# Exploring nanobody mutations against an arsenate reductase

The surface this nanobody covers combines helices, strands and a loop, with both hydrophobic and charged side chains. It belongs to a glutaredoxin-type arsenate reductase from candidate-phyla bacteria. All structures and binding changes here are computed, and none has been checked by measurement.

Target: MNTEFTLWHNPRCTKSRETLQILKDNNKNPIIREYLKDKPSESEIFNILELLKIDTNNKNEVLTIVRQKEKFWNSENIILSELSAKEIIEKLGEFPKGIQRPICIKNNTIAVIGRPPENILPLL

Starting nanobody: EVQLVESGGGLVQAGGSLRLFCAASGFTLSNSFSAWLRQAPGKRREWVALISEDGTKDYADSVKDRFTISRDNAKNTVSLQMNSLKPEDTAIYFCARVRRFDDVLWGQGTQVTVSS

Structure prediction before any mutation:
């Protein structure tokens, strides 16, 4: 089976559901990656960062995929400002709810964050 | 103040070529994906080509090997070279910018008409 799209999806997130609906309205059948149910490996996170064209050595770019205002950072005593880019990526593997969603992947070559969901339209 | 403006559309005979341009003002194209899409009368808007910020390119199967997307960072433009044009390429062509956490920015479109 040749799959054109994969969506990193949280069904409890409105933006994620809206992005999925856009794909369906355009007759696309994405593979749904529920990254909160099946944690991504560090390797999978590096791959998604490359698809998003994020420099994994640039902390500010890595932080664009981090949900920085999540309260769990404080309760886990994680201070993002004190971490390196590599350390932040490691924390995203440990705490995947810190990963921004949805992420729409086209042909396993290019990815876009669906915030707003309409950001995926140029890929369709 | 932020906008994309397409140009270069027109009437061309089948088998001919056109080059479309998309000029960005108020922002730089090098930090975002740029795309060309088209909409023929009575049809859905369809994706044609894209170029990522690092220069990675992709094309719809229907235009592969005939169309080439390019970006000129110095001129802040994206272009679409369209060769071996067919009547079915007749459409309004739109450029779009996708940037992380920003709304998609659309141009107003430029008409391409390919006569047989």
């Amino acid at each position: 089976m040749n799959t054109e799209f994969t969506l990193w999806h949280n069904p409890r997130c409105t933006k994620s559901r809206e992005t999925l609906q856009i794909l369906k309205d355009n007759n696309k059948n994405p593979i749904i990656r529920e990254y909160l149910k099946d944690k991504p490996s560090e390797s999978e996170i590096f791959n998604i960062l490359e698809l998003l064209k994020i420099d994994t050595n640039n902390k500010n770019e890595v932080l664009t995929i981090v949900r920085q205002k999540e309260k769990f950072w404080n309760s886990e005593n994680i201070i993002l400002s004190e971490l390196s880019a590599k350390e932040i990526i490691e924390k995203l593997g440990e705490f995947p709810k810190g990963i921004q969603r949805p992420i729409c992947i086209k042909n396993n070559t290019i990815a876009v964050i669906g915030r707003p969901p309409e950001n995926i339209l140029p890929l369709l | 103040e932020v906008q994309l403006v397409e140009s270069g559309g027109g009437l061309v005979q089948a088998g001919g070529s056109l080059r479309l341009f998309c000029a960005a003002s108020g922002f730089t194209l090098s930090n975002s994906f740029s795309a060309w899409l088209r909409q023929a009368p009575g049809k859905r808007r369809e994706w044609v080509a894209l170029i990522s910020e690092d220069g990675t390119k992709d094309y719809a199967d229907s235009v592969k090997d005939r169309f080439t997307i390019s970006r000129d960072n110095a001129k802040n433009t994206v272009s679409l070279q369209m060769n071996s044009l067919k009547p079915e390429d007749t459409a309004i062509y739109f450029c779009a910018r996708v940037r992380r956490f920003d709304d998609v920015l659309w141009g107003q479109g430029t008409q391409v008409t390919v006569s047989s």

Numbering is sequential along each chain. Mutations are always in the binder, and each candidate is compared with the parent, the best design so far.

## Candidate 1: F33L, S34V, L50R, F101T

What follows from mutating all three CDRs?

Prediction: Binding is improved, and this becomes the parent. The starting nanobody has no reliable placement. Now Leu33 rests on target Ile110, and Thr101 on target Leu52, Ile54 and Ile113. Arg50 hydrogen-bonds to the target backbone at Pro122 and Leu123, despite the like charge of nearby target Lys106. Val34 makes no stable contact, and no mutation can be credited alone.

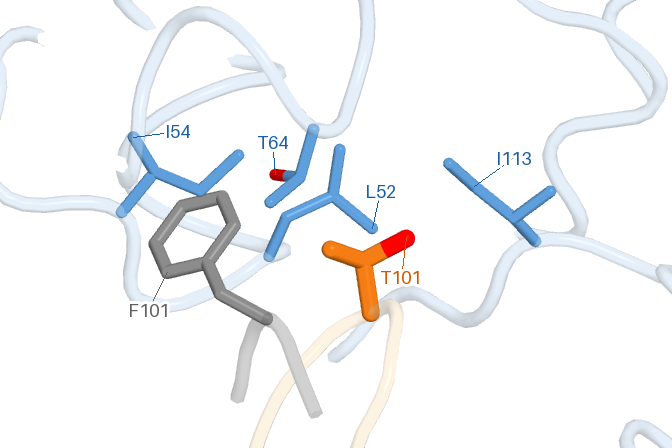
F101T beside target Leu52, Ile54, Thr64 and Ile113, with the old side chain gray, the new orange and the target blue. Dashes in these pictures mark polar contacts in a single prediction; a bond that most other predictions lack is treated as absent in the text.

## Candidate 2: R50K, E53Q, A96L, T101I

How do four mutations across CDR2 and CDR3 fare?

Prediction: They are strongly deleterious, so the parent stays. No dependable pose emerges. Lysine has fewer hydrogen-bond donors than Arg50, glutamine cannot reproduce Glu53's salt bridge to target Lys53, and the other mutations add bulk. Any could contribute.

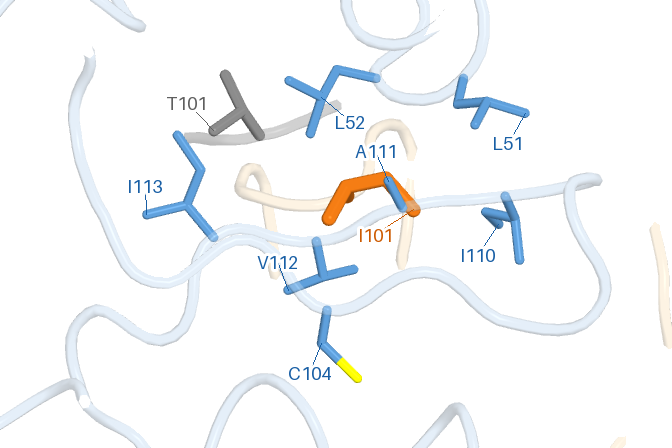
T101I overlaid on the parent's pose, near target Leu52, Ile110 and Ile113.

## Candidate 3: R50Y, A96I

What do tyrosine in CDR2 and isoleucine in CDR3 do?

Prediction: Binding is sharply reduced, and both are dropped. The binder has no convincing placement. Tyrosine may not replace Arg50's backbone bonds, and isoleucine may crowd target Pro122, which Ala96 only grazes.

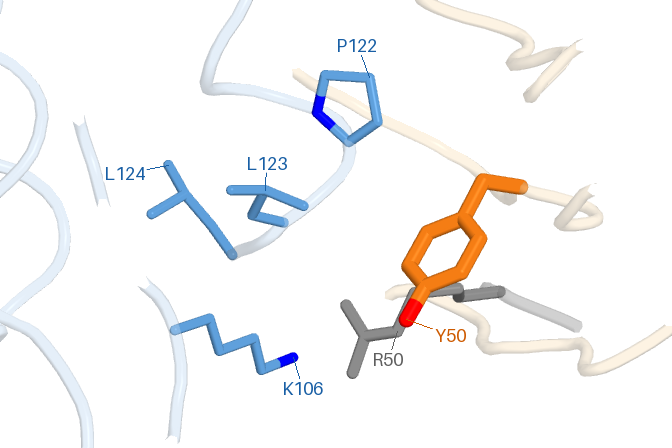
R50Y with target Lys106, Pro122, Leu123 and Leu124.

## Candidate 4: R50K, E53T

What if only CDR2 changes?

Prediction: This is computed to be very unfavorable, and the parent stands. The pose is again uncertain. As in candidate 2, both Arg50 and Glu53 are replaced, suggesting that their polar contacts help position this parent.

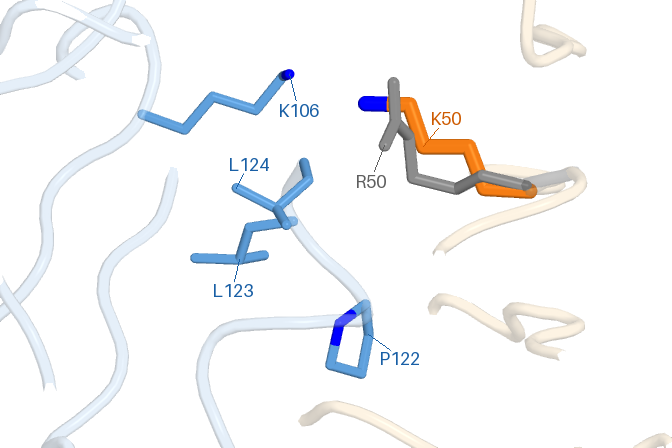
R50K overlaid on the parent's pose, near target Lys106, Pro122 and Leu123.

## Candidate 5: R50L, V98A

How does the binder respond to two smaller side chains?

Prediction: Affinity is expected to be greatly enhanced, making this the parent. Leu50 gives up the backbone bonds and packs against target Lys106, removing a possible repulsion. Ala98 only brushes target Asn119 and Pro122, whereas valine pressed on Ile110 and Pro122. The binder shifts: Leu33 and Trp47 reach target Leu123, while Leu37 and Arg45 leave target Leu121. Either mutation could drive the gain.

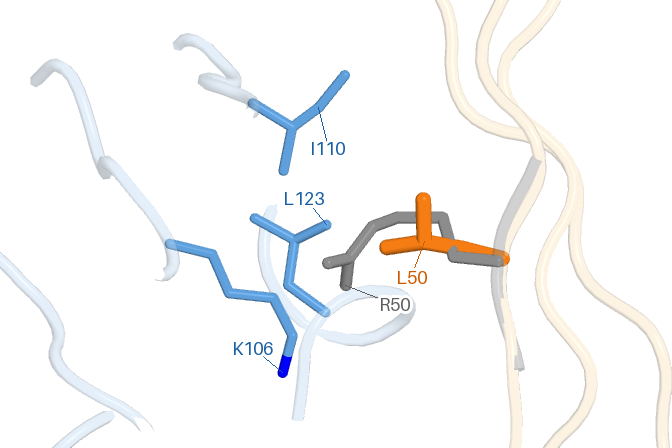
R50L with target Lys106, Ile110 and Leu123, the parent overlaid on the new pose.

## Candidate 6: T56D, A98L

What comes of an acid in CDR2 and leucine in CDR3?

Prediction: The pair is highly deleterious and is discarded. Asp56 loses threonine's hydrogen bond to target Lys53. Leu98 gains packing on target Val112 and Leu123, but binder Arg100 now lies near the positive target Lys53. The added bulk may displace CDR3.

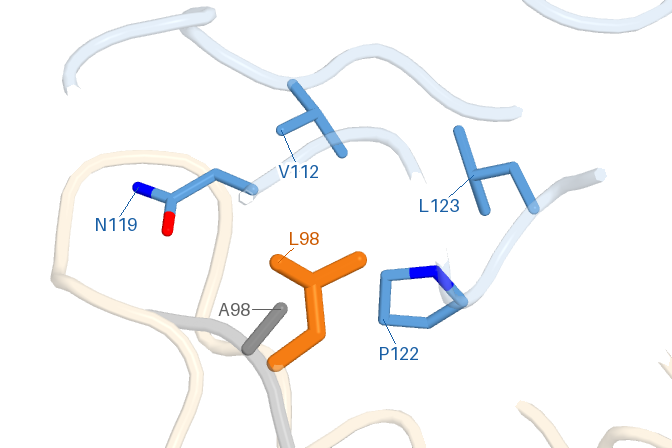
A98L with target Val112, Asn119, Pro122 and Leu123.

## Candidate 7: A35T, S52R, D58W, D102T

What happens when arginine and tryptophan join two new threonines?

Prediction: Binding is much reduced, leaving the parent in place. No reliable pose remains. In the parent, Ala35 packs on target Pro122, Asp58 bonds to target Asn107, and residue 102 bonds to target Asn119. Arginine replacing Ser52 might also repel target Lys53. The cause is unresolved.

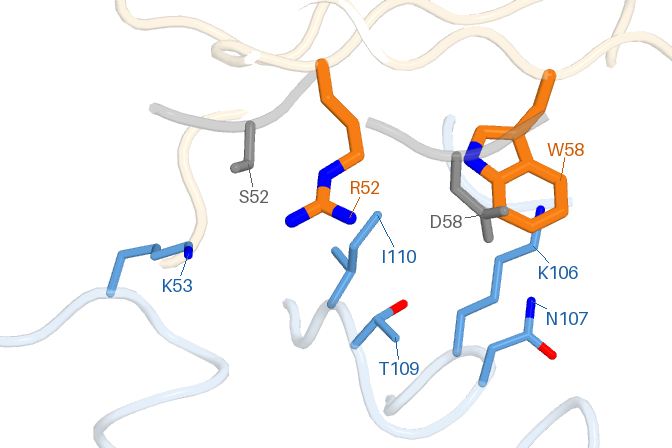
S52R and D58W with target Lys53, Lys106, Asn107 and Ile110.

## Candidate 8: L50R, D102G

How does arginine's return combine with glycine in CDR3?

Prediction: The combination is computed to be highly favorable and becomes the parent. Gly102 exchanges a bond with target Asn119 for backbone-to-backbone bonds with target Leu52 and Ile113, perhaps because glycine permits a closer approach. Arg50 recovers its backbone bonds. The pose shifts, restoring Glu53's salt bridge and packing on target Leu121, while Leu33 and Trp47 release target Leu123. Since each direction of the Arg/Leu swap has accompanied a gain, position 50 probably depends on context.

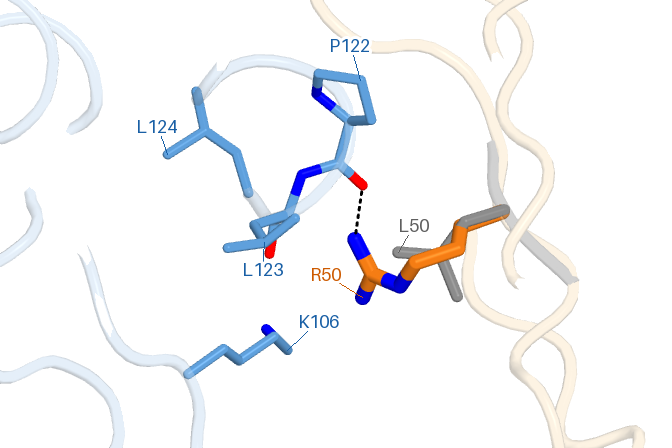
L50R with target Lys106, Pro122 and Leu123, the parent overlaid on the new pose.

## Candidate 9: R100Y, T101V

What do tyrosine and valine do within CDR3?

Prediction: They are expected to reduce affinity greatly, and neither is kept. Arg100's salt bridge to target Glu61 disappears, and tyrosine finds no lasting partner. Val101 still touches Glu61 but loses threonine's backbone bond to target Leu52 and its packing on target Ile54 and Thr64.

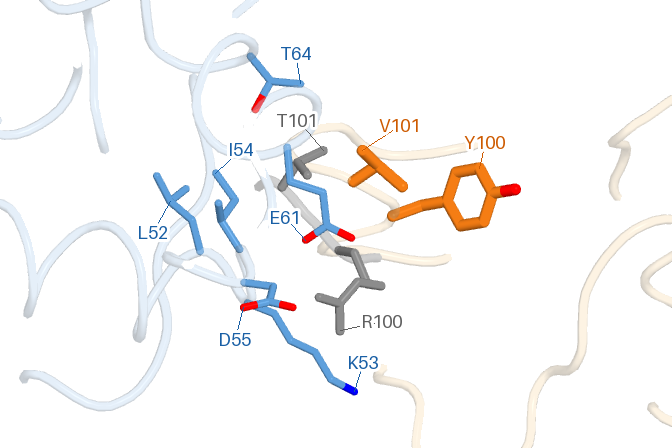
R100Y and T101V with target Leu52, Ile54, Glu61 and Thr64.

## Candidate 10: R100A, T101V

And with alanine beside that valine?

Prediction: Binding is reduced, though less severely, and the parent stays. The salt bridge is again absent, but Val101 keeps threonine's contacts and adds a backbone bond to target Lys53. Only position 100 differs from candidate 9, so tyrosine accounts for the extra loss, possibly by disturbing its neighbor.

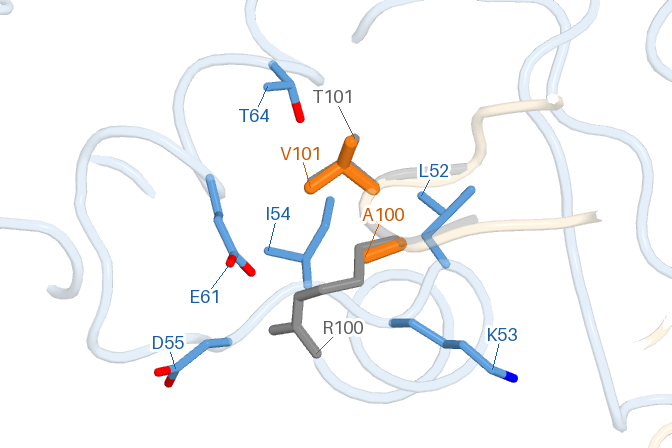
R100A and T101V with target Leu52, Lys53, Ile54 and Glu61.

## Candidate 11: G102L, D103T

What about the next two CDR3 positions?

Prediction: These mutations are strongly deleterious and are set aside. The binder cannot be placed with confidence. Asp103 scarcely meets target Asn119, so the likelier cause is leucine obstructing the backbone pairing made by Gly102.

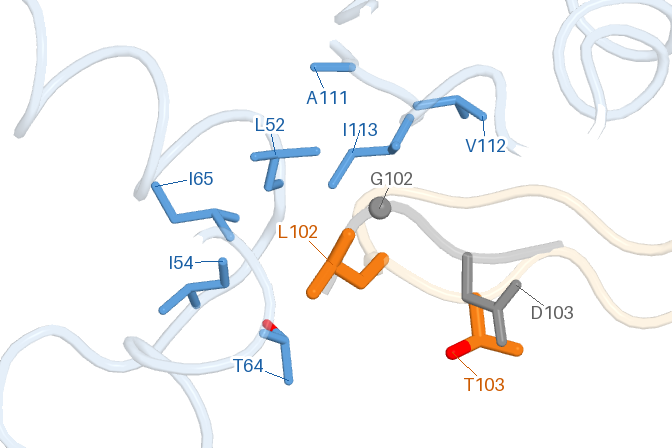
G102L and D103T with target Leu52, Ile54, Val112 and Ile113.

## Candidate 12: L33A, R50L

How does Leu50 fare alongside alanine in CDR1?

Prediction: The result is very unfavorable, so the parent is retained. Ala33 merely skims target Ile110, losing leucine's packing there and on Pro122. Leu50 trades arginine's backbone bonds for contact with Ile110. The binder shifts, bringing Trp47 onto target Leu123 but losing Glu53's salt bridge and packing on target Leu121.

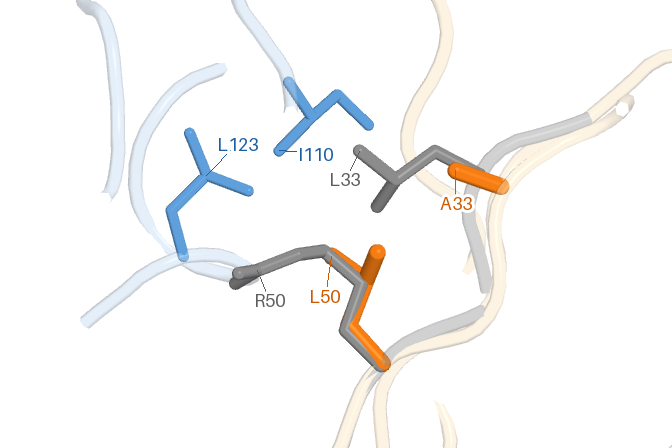
L33A and R50L with target Ile110 and Leu123, the parent overlaid on the new pose.

## Candidate 13: R100E, G102N

What follows from a charge reversal and an asparagine in CDR3?

Prediction: Binding is heavily reduced, and the parent stands. No trustworthy pose is found. Glu100 would probably repel target Glu61, while Asn102 may hinder the close backbone approach that glycine allows.

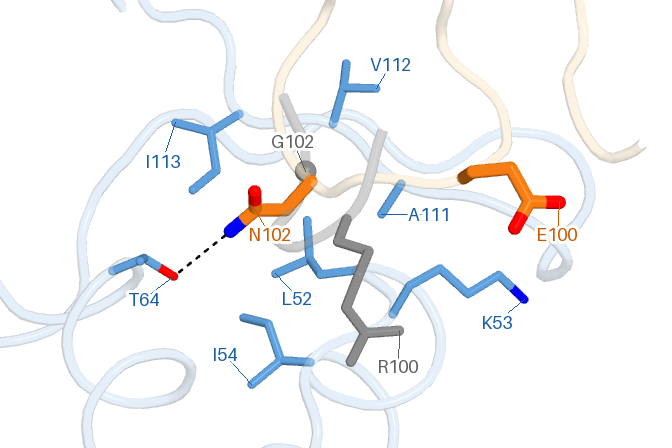
R100E and G102N with target Leu52, Lys53, Ile54 and Ile113.

## Candidate 14: E53L, D103S

What happens when two acids become neutral?

Prediction: This is expected to reduce affinity and is not carried forward. Neither new side chain holds a contact. Because Asp103 contributes little contact, losing Glu53's salt bridge to target Lys53 is the more plausible cause.

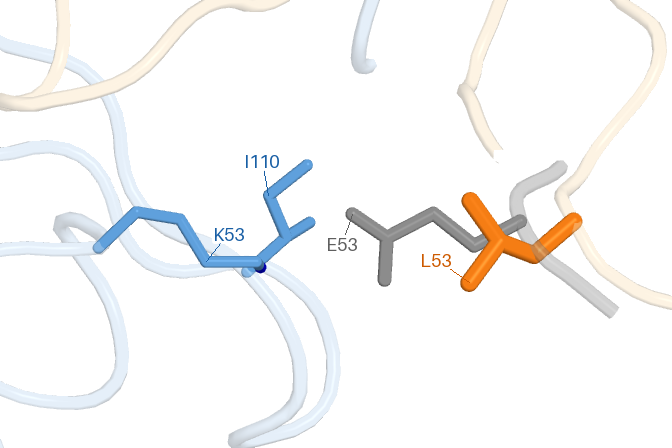
E53L with target Lys53 and Ile110.

## Candidate 15: R50P, R99L, R100L, T101F

How do four hydrophobic replacements fare?

Prediction: They are markedly deleterious, and the parent stays. Pro50 loses arginine's backbone bonds, and Leu100 packs on target Lys53 instead of pairing with target Glu61. Leu99 gives up only a faint contact, and Phe101 retains threonine's contacts, so the lost polar interactions are the main suspects.

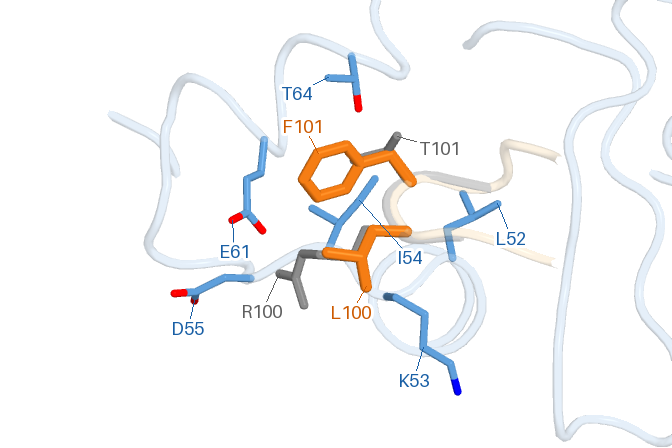
R100L and T101F with target Leu52, Lys53, Ile54 and Glu61.

## Candidate 16: L33F, V104I

What does enlarging two hydrophobic side chains do?

Prediction: Binding is greatly reduced, and both are rejected. Phe33 keeps target Ile110 but swaps Pro122 for Leu123, while Ile104 leaves target Val112 for Pro122 and bonds to target Asn119. The binder shifts and both salt bridges break, suggesting that extra bulk unsettles the fit.

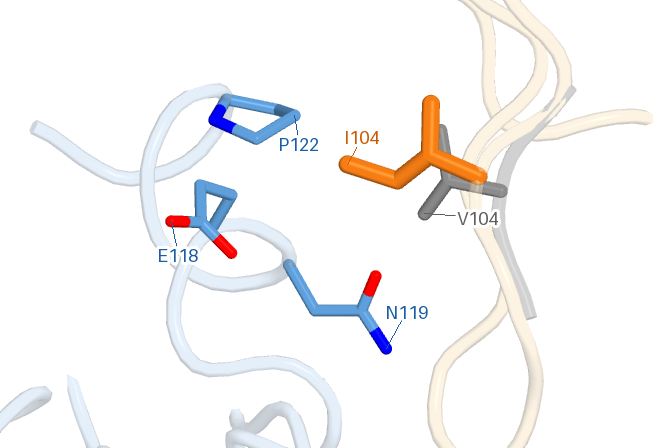
V104I with target Glu118, Asn119 and Pro122, the parent overlaid on the new pose.

## What this target wants

Candidate 8 is the best design, carrying F33L, S34V, L50R, V98A, F101T and D102G. Its interface is modelled with confidence, and its predicted binding is far better than the starting nanobody's.

Final nanobody: EVQLVESGGGLVQAGGSLRLFCAASGFTLSNSLVAWLRQAPGKRREWVARISEDGTKDYADSVKDRFTISRDNAKNTVSLQMNSLKPEDTAIYFCARARRTGDVLWGQGTQVTVSS

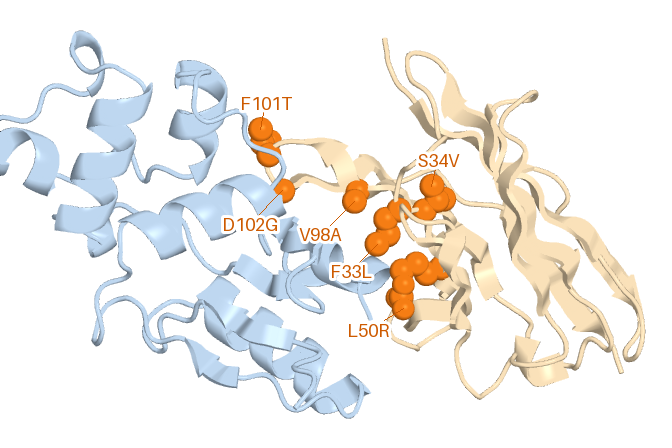
The final complex, with the target pale blue, the binder pale orange and mutated side chains as orange spheres.

The predictions favor a CDR3 whose backbone lies against the target: Gly102 pairs with target Leu52 and Ile113, and Thr101 pairs with Leu52 while packing on target Ile54, Glu61 and Thr64. They also favor complementary charges, with binder Arg100 meeting target Glu61 and binder Glu53 meeting target Lys53. In this pose, Arg50 supplies hydrogen-bond donors to the target's Pro122 and Leu123 backbone.

Modest hydrophobic side chains suit the rest: Leu33 on target Ile110 and Pro122, Ala35 on Pro122, and Val104 on target Val112 and Asn119, with a small residue at binder position 98. Framework residues Leu37, Arg45, Trp47 and Trp106 cover the target from Glu118 to Leu124.

The predictions argue against removing either salt bridge, adding bulk at binder positions 98, 102 or 104, and resizing Leu33. Because every candidate combines mutations, these single-position preferences remain inferences.